Target, the HK97 gp10 family phage protein: MKEPTGKNEFQAVAKAGFGNFVKAVVDIKQGIMAVGGELHADEEALLVEREGSSRENTWGVNLYTEKSGDEFIEFDSMVNIKPAFGNRSRGIESPAIREQIKAIVRRLVKP

Starting minibinder: SIFRRRLRRKARELLRIVNARLRHFDLSRRDRRQLRQFRDAIEDILENGNYTEKEISDTLGGAKPMIIAVDAAQARKAQ

The structures and outcomes described here are computed by a structural model and, though plausible, have not been checked by experiment.

## Candidate 1

Q: Binder Phe3, in helix 1, rests against target Gly17, Phe18 and Glu38, while Gly61, in helix 3, grazes target Leu39, Ala41 and Met78. What do F3Q and G61K do together?

A: The candidate is far inferior by the score, with no reliable pose. Either edit could be responsible. The starting design remains the incumbent.

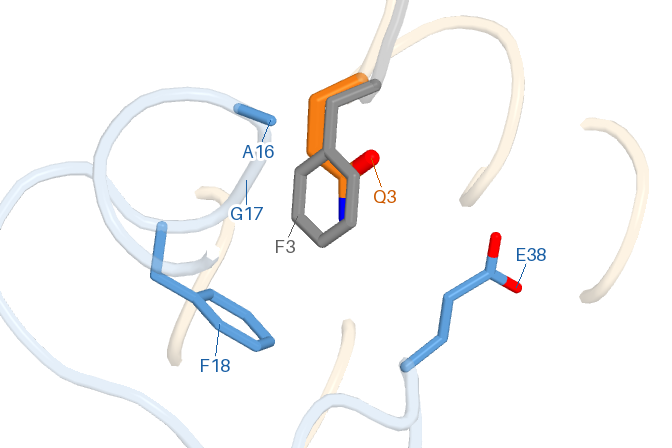
F3Q overlaid on the incumbent's pose near target Gly17, Phe18 and Glu38, with the old side chain gray, the new one orange and target residues blue. Throughout, dashed lines are the polar contacts of just the one model drawn; the text goes by what most predictions agree on, which may be fewer bonds.

## Candidate 2

Q: Binder Glu53, in helix 3, lies against target Phe18. How does E53F fare?

A: It is a much poorer predicted binder, lacking a dependable placement, and is dropped. A rigid, nonpolar ring may fit badly here, even beside another aromatic residue.

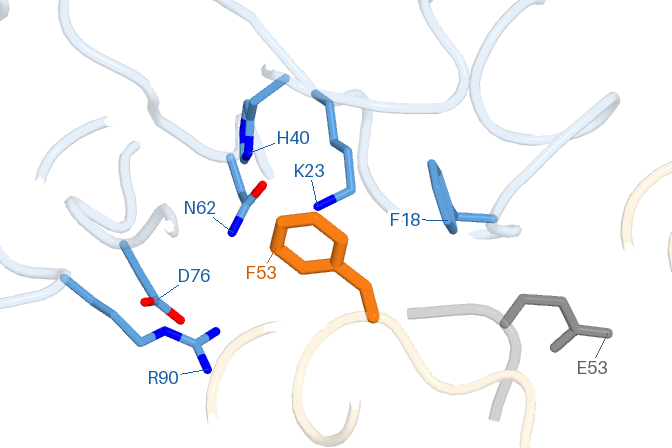
E53F overlaid on the incumbent's pose near target Phe18, Lys23 and His40.

## Candidate 3

Q: Binder Lys10 touches target Leu39 and forms salt bridges with Glu38 and Asp42. Binder Ser57 touches target Phe18 and hydrogen-bonds to Lys23 and the Glu38 backbone. What follows from K10Q with S57N?

A: Expected binding is far weaker, the pose is uncertain, and neither edit is kept. Lost charge at 10 or crowding at 57 could explain it.

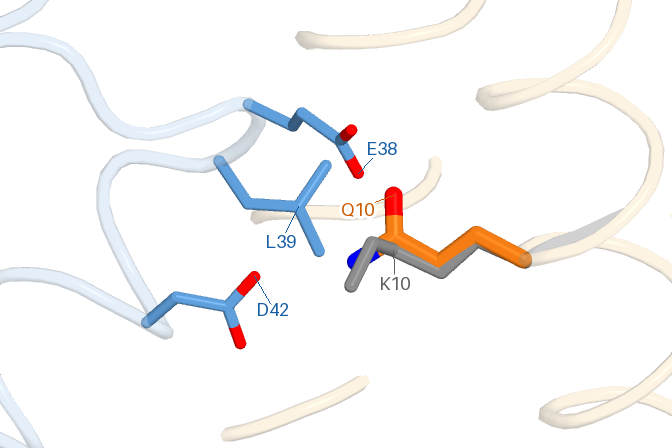
K10Q overlaid on the incumbent's pose near target Glu38, Leu39 and Asp42.

## Candidate 4

Q: Binder Leu7, in helix 1, leans on target Glu38. What is the effect of L7W?

A: The candidate is far inferior by the score and is discarded. No trustworthy pose emerges, perhaps because tryptophan is too bulky for this spot.

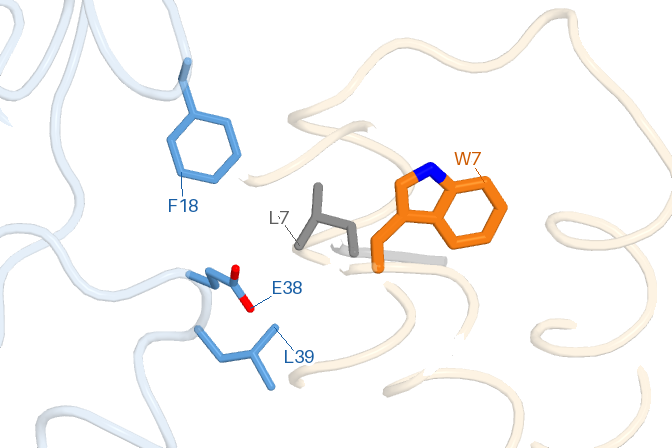
L7W with target Phe18, Glu38 and Leu39.

## Candidate 5

Q: Binder Phe3 contacts target Gly17, Phe18 and Glu38. What does F3Q do alone?

A: The score is about level, so the incumbent stays. Gln3 still reaches Gly17 and Phe18, though binder residues 3, 6 and 7 lose contacts with Glu38, and Ser57 gains packing against target Lys23. The ring seems dispensable, which implicates G61K in candidate 1, possibly through bulk or repulsion from Lys23.

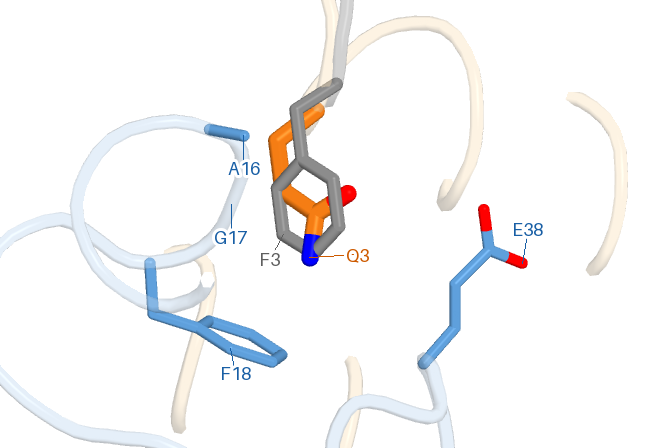
F3Q with target Gly17, Phe18 and Glu38.

## Candidate 6

Q: Binder Lys54, in helix 3, touches target Phe21 and pairs with Asp76, but sits near the like-charged Arg90. How does K54W compare?

A: It is expected to be a much weaker binder, with no settled pose, and is rejected. Losing a flexible cation and adding a large ring probably outweighs any relief from repulsion.

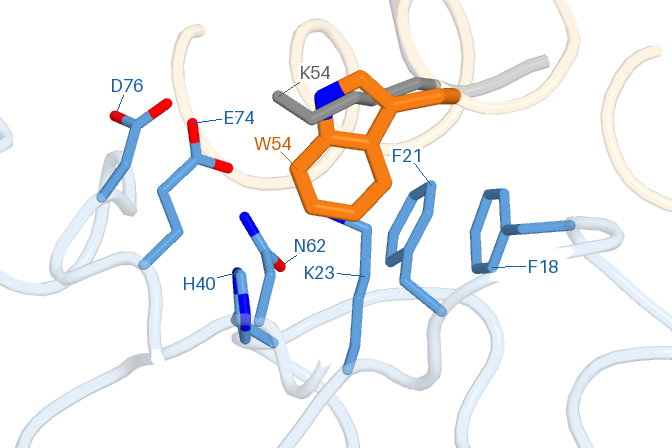
K54W overlaid on the incumbent's pose near target Phe21, Lys23 and Asp76.

## Candidate 7

Q: Binder Leu60, in helix 3, makes a hydrophobic contact with target Leu39. What happens with L60F?

A: A much poorer predicted binder results, so leucine stays. Phe60 still meets Leu39, but binder Lys10 loses its packing against target Glu38. The ring may disturb the local fit, though so small a contact change hardly explains the drop.

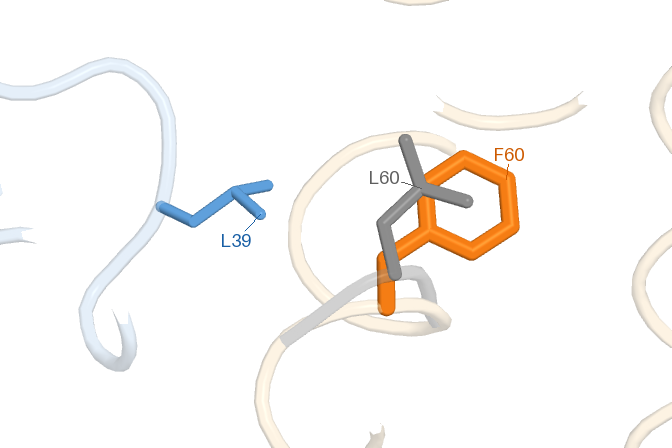
L60F with target Leu39.

## Candidate 8

Q: Binder Glu53 sits against target Phe18. Where does the charge reversal E53R lead?

A: Predicted binding is essentially unchanged, and the edit is not adopted. Arg53 keeps the Phe18 contact and adds a hydrogen bond to the target's Gly17 backbone. A long, flexible, polar side chain seems to matter more than the sign of its charge.

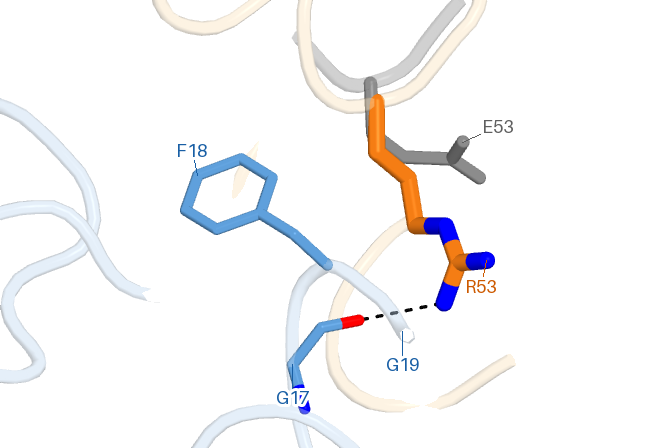
E53R with target Gly17, Phe18 and Gly19.

## Candidate 9

Q: Binder Glu53 and Leu60 touch target Phe18 and Leu39, respectively. How do E53N and L60A perform together?

A: The candidate is far inferior by the score, cannot be placed reliably, and is set aside. Both edits shorten side chains and may remove useful packing, but their effects cannot be separated.

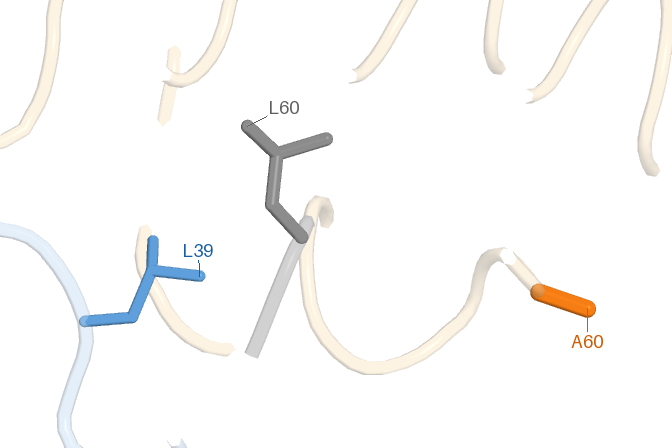
L60A overlaid on the incumbent's pose near target Leu39.

## Candidate 10

Q: Binder Gly61 only brushes target Leu39, Ala41 and Met78, and Ala69, also in helix 3, has no lasting target contact. What comes of G61D with A69I?

A: This is expected to be a much stronger binder and becomes the incumbent, carrying both edits forward. Asp61 forms a salt bridge with target Lys23, hydrogen-bonds to the His40 side chain and the backbones of His40 and Ala41, and nestles against Leu39, His40 and Met78. Ile69 makes no steady contact. The carboxylate plausibly satisfies a cluster of hydrogen-bond donors, although this pair cannot apportion the gain.

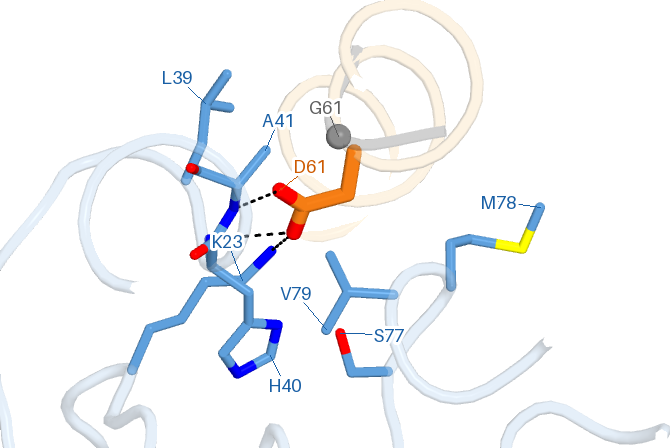
G61D with target Lys23, Leu39, His40, Ala41 and Met78.

## Candidate 11

Q: Binder Asp58 forms salt bridges with target Lys23 and Arg90, near the like-charged Asp76. Binder Asp61 engages target Lys23, His40 and Ala41. What do D58N and D61Y do?

A: The candidate is a far poorer predicted binder with an uncertain pose, so both aspartates stay. Removing two negative charges beside Lys23 is a likely cause, and tyrosine may also crowd the site.

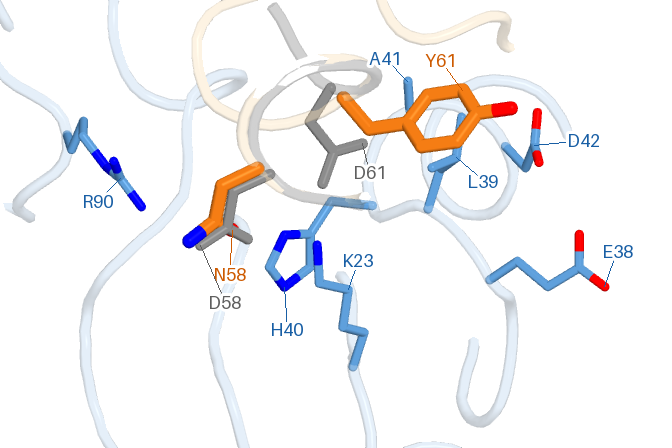
D61Y and D58N overlaid on the incumbent's pose near target Lys23, His40, Ala41 and Arg90.

## Candidate 12

Q: Binder Gln34, in helix 2, has no steady contact with the target. How does Q34W fare?

A: It is inferior by the score and is not kept. Trp34 also makes no steady contact, so the interface does not explain the loss.

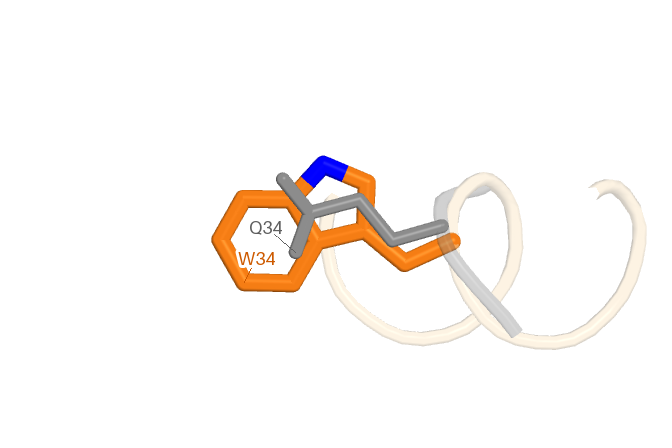
Q34W, with no target residue near enough to draw.

## Candidate 13

Q: Binder Glu13, in helix 1, makes no lasting target contact. What is the result of E13I?

A: The score is much the same, and the incumbent stands. Ile13 also stays clear of the target, which probably accounts for the tolerance.

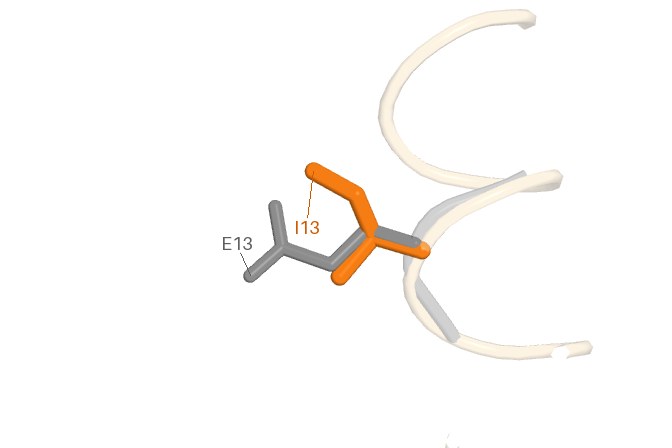
E13I, with no target residue near enough to draw.

## Candidate 14

Q: Binder Asp61 pairs with target Lys23, hydrogen-bonds to His40 and Ala41, and touches Leu39 and Met78. What does D61S do?

A: The candidate is expected to be a weaker binder, so Asp61 is retained. Ser61 keeps only the backbone hydrogen bonds to His40 and Ala41. Binder Ser57 trades its hydrogen bond to Lys23 for packing, and binder Phe38 meets target Met78. With Ile69 unchanged, this isolates a contribution from aspartate, probably through its charge and reach.

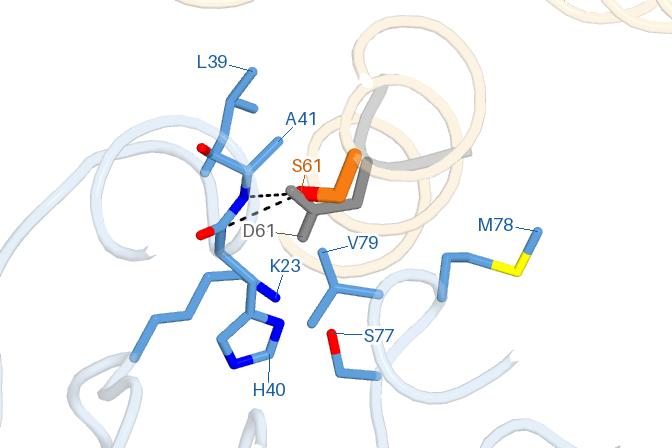
D61S with target Lys23, His40, Ala41 and Met78.

## Candidate 15

Q: Binder Ser57 touches target Phe18 and hydrogen-bonds to Lys23 and the Glu38 backbone, while binder Gly62 skims target Met78. How do S57N and G62A compare with the incumbent?

A: The candidate is far inferior by the score, has no dependable pose, and is dropped. Both edits add bulk where room may be scarce. S57N has appeared in two large losses, but never alone.

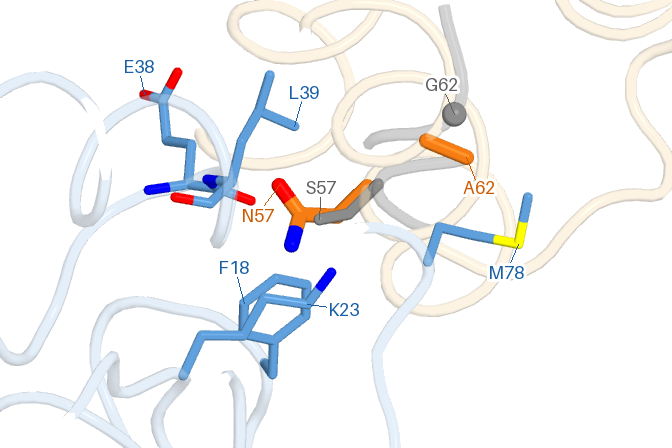
S57N and G62A overlaid on the incumbent's pose near target Phe18, Lys23, Glu38 and Met78.

## Candidate 16

Q: Binder Pro65, in helix 3, rests on target Ala41. What follows from P65N?

A: This is a better predicted binder and becomes the incumbent. Asn65 hydrogen-bonds to target Arg55 and the backbones of Met78 and Ile81, and touches Val79. Binder Arg6, Phe38 and Ile68 gain packing against target Glu38, Met78 and Arg55, respectively, while binder Lys54 loses its salt bridge with Asp76. The amide probably helps by donating and accepting hydrogen bonds, and removing proline may relax the helix.

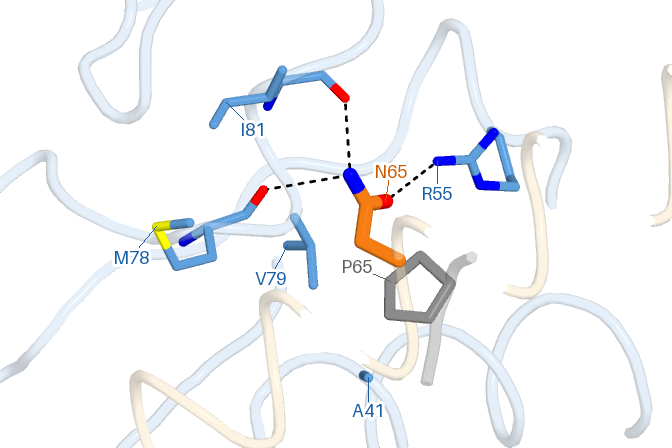
P65N with target Ala41, Arg55, Met78, Val79 and Ile81.

## What this target wants

The best design carries G61D, P65N and A69I, has a confidently modelled interface, and is far superior to the start by the score.

Final sequence: SIFRRRLRRKARELLRIVNARLRHFDLSRRDRRQLRQFRDAIEDILENGNYTEKEISDTLDGAKNMIIIVDAAQARKAQ

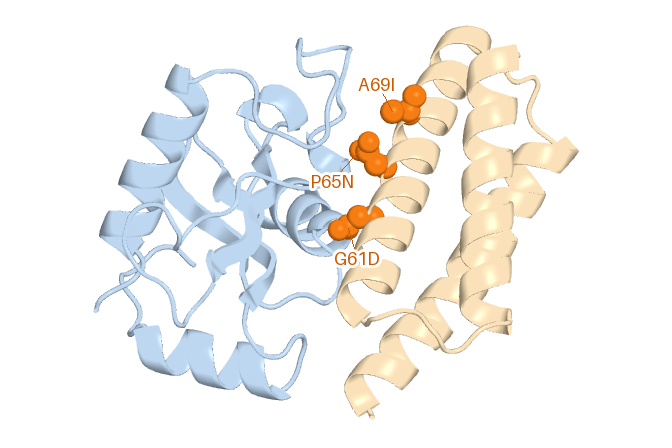
The final complex, with the target pale blue, the binder pale orange and the changed side chains as orange spheres.

The predictions favor an interface carried mainly by binder helix 3. The clearest preferences are aspartate at 61, facing target Lys23, His40 and Ala41, and asparagine at 65, reaching target Arg55 and the Met78 and Ile81 backbones. They also favor leucine at 60 against target Leu39, lysine at 54 beside Phe21, and a long polar side chain at 53 against Phe18.

Binder Ser57 and Asp58, near target Lys23, and Lys10, opposite Glu38 and Asp42, look worth keeping, though they were only changed in pairs. Positions 3 and 13 tolerate the edits tried. The predictions disfavor new aromatic rings at binder positions 7, 34, 53, 54 and 60, and any loss of the carboxylate at 61.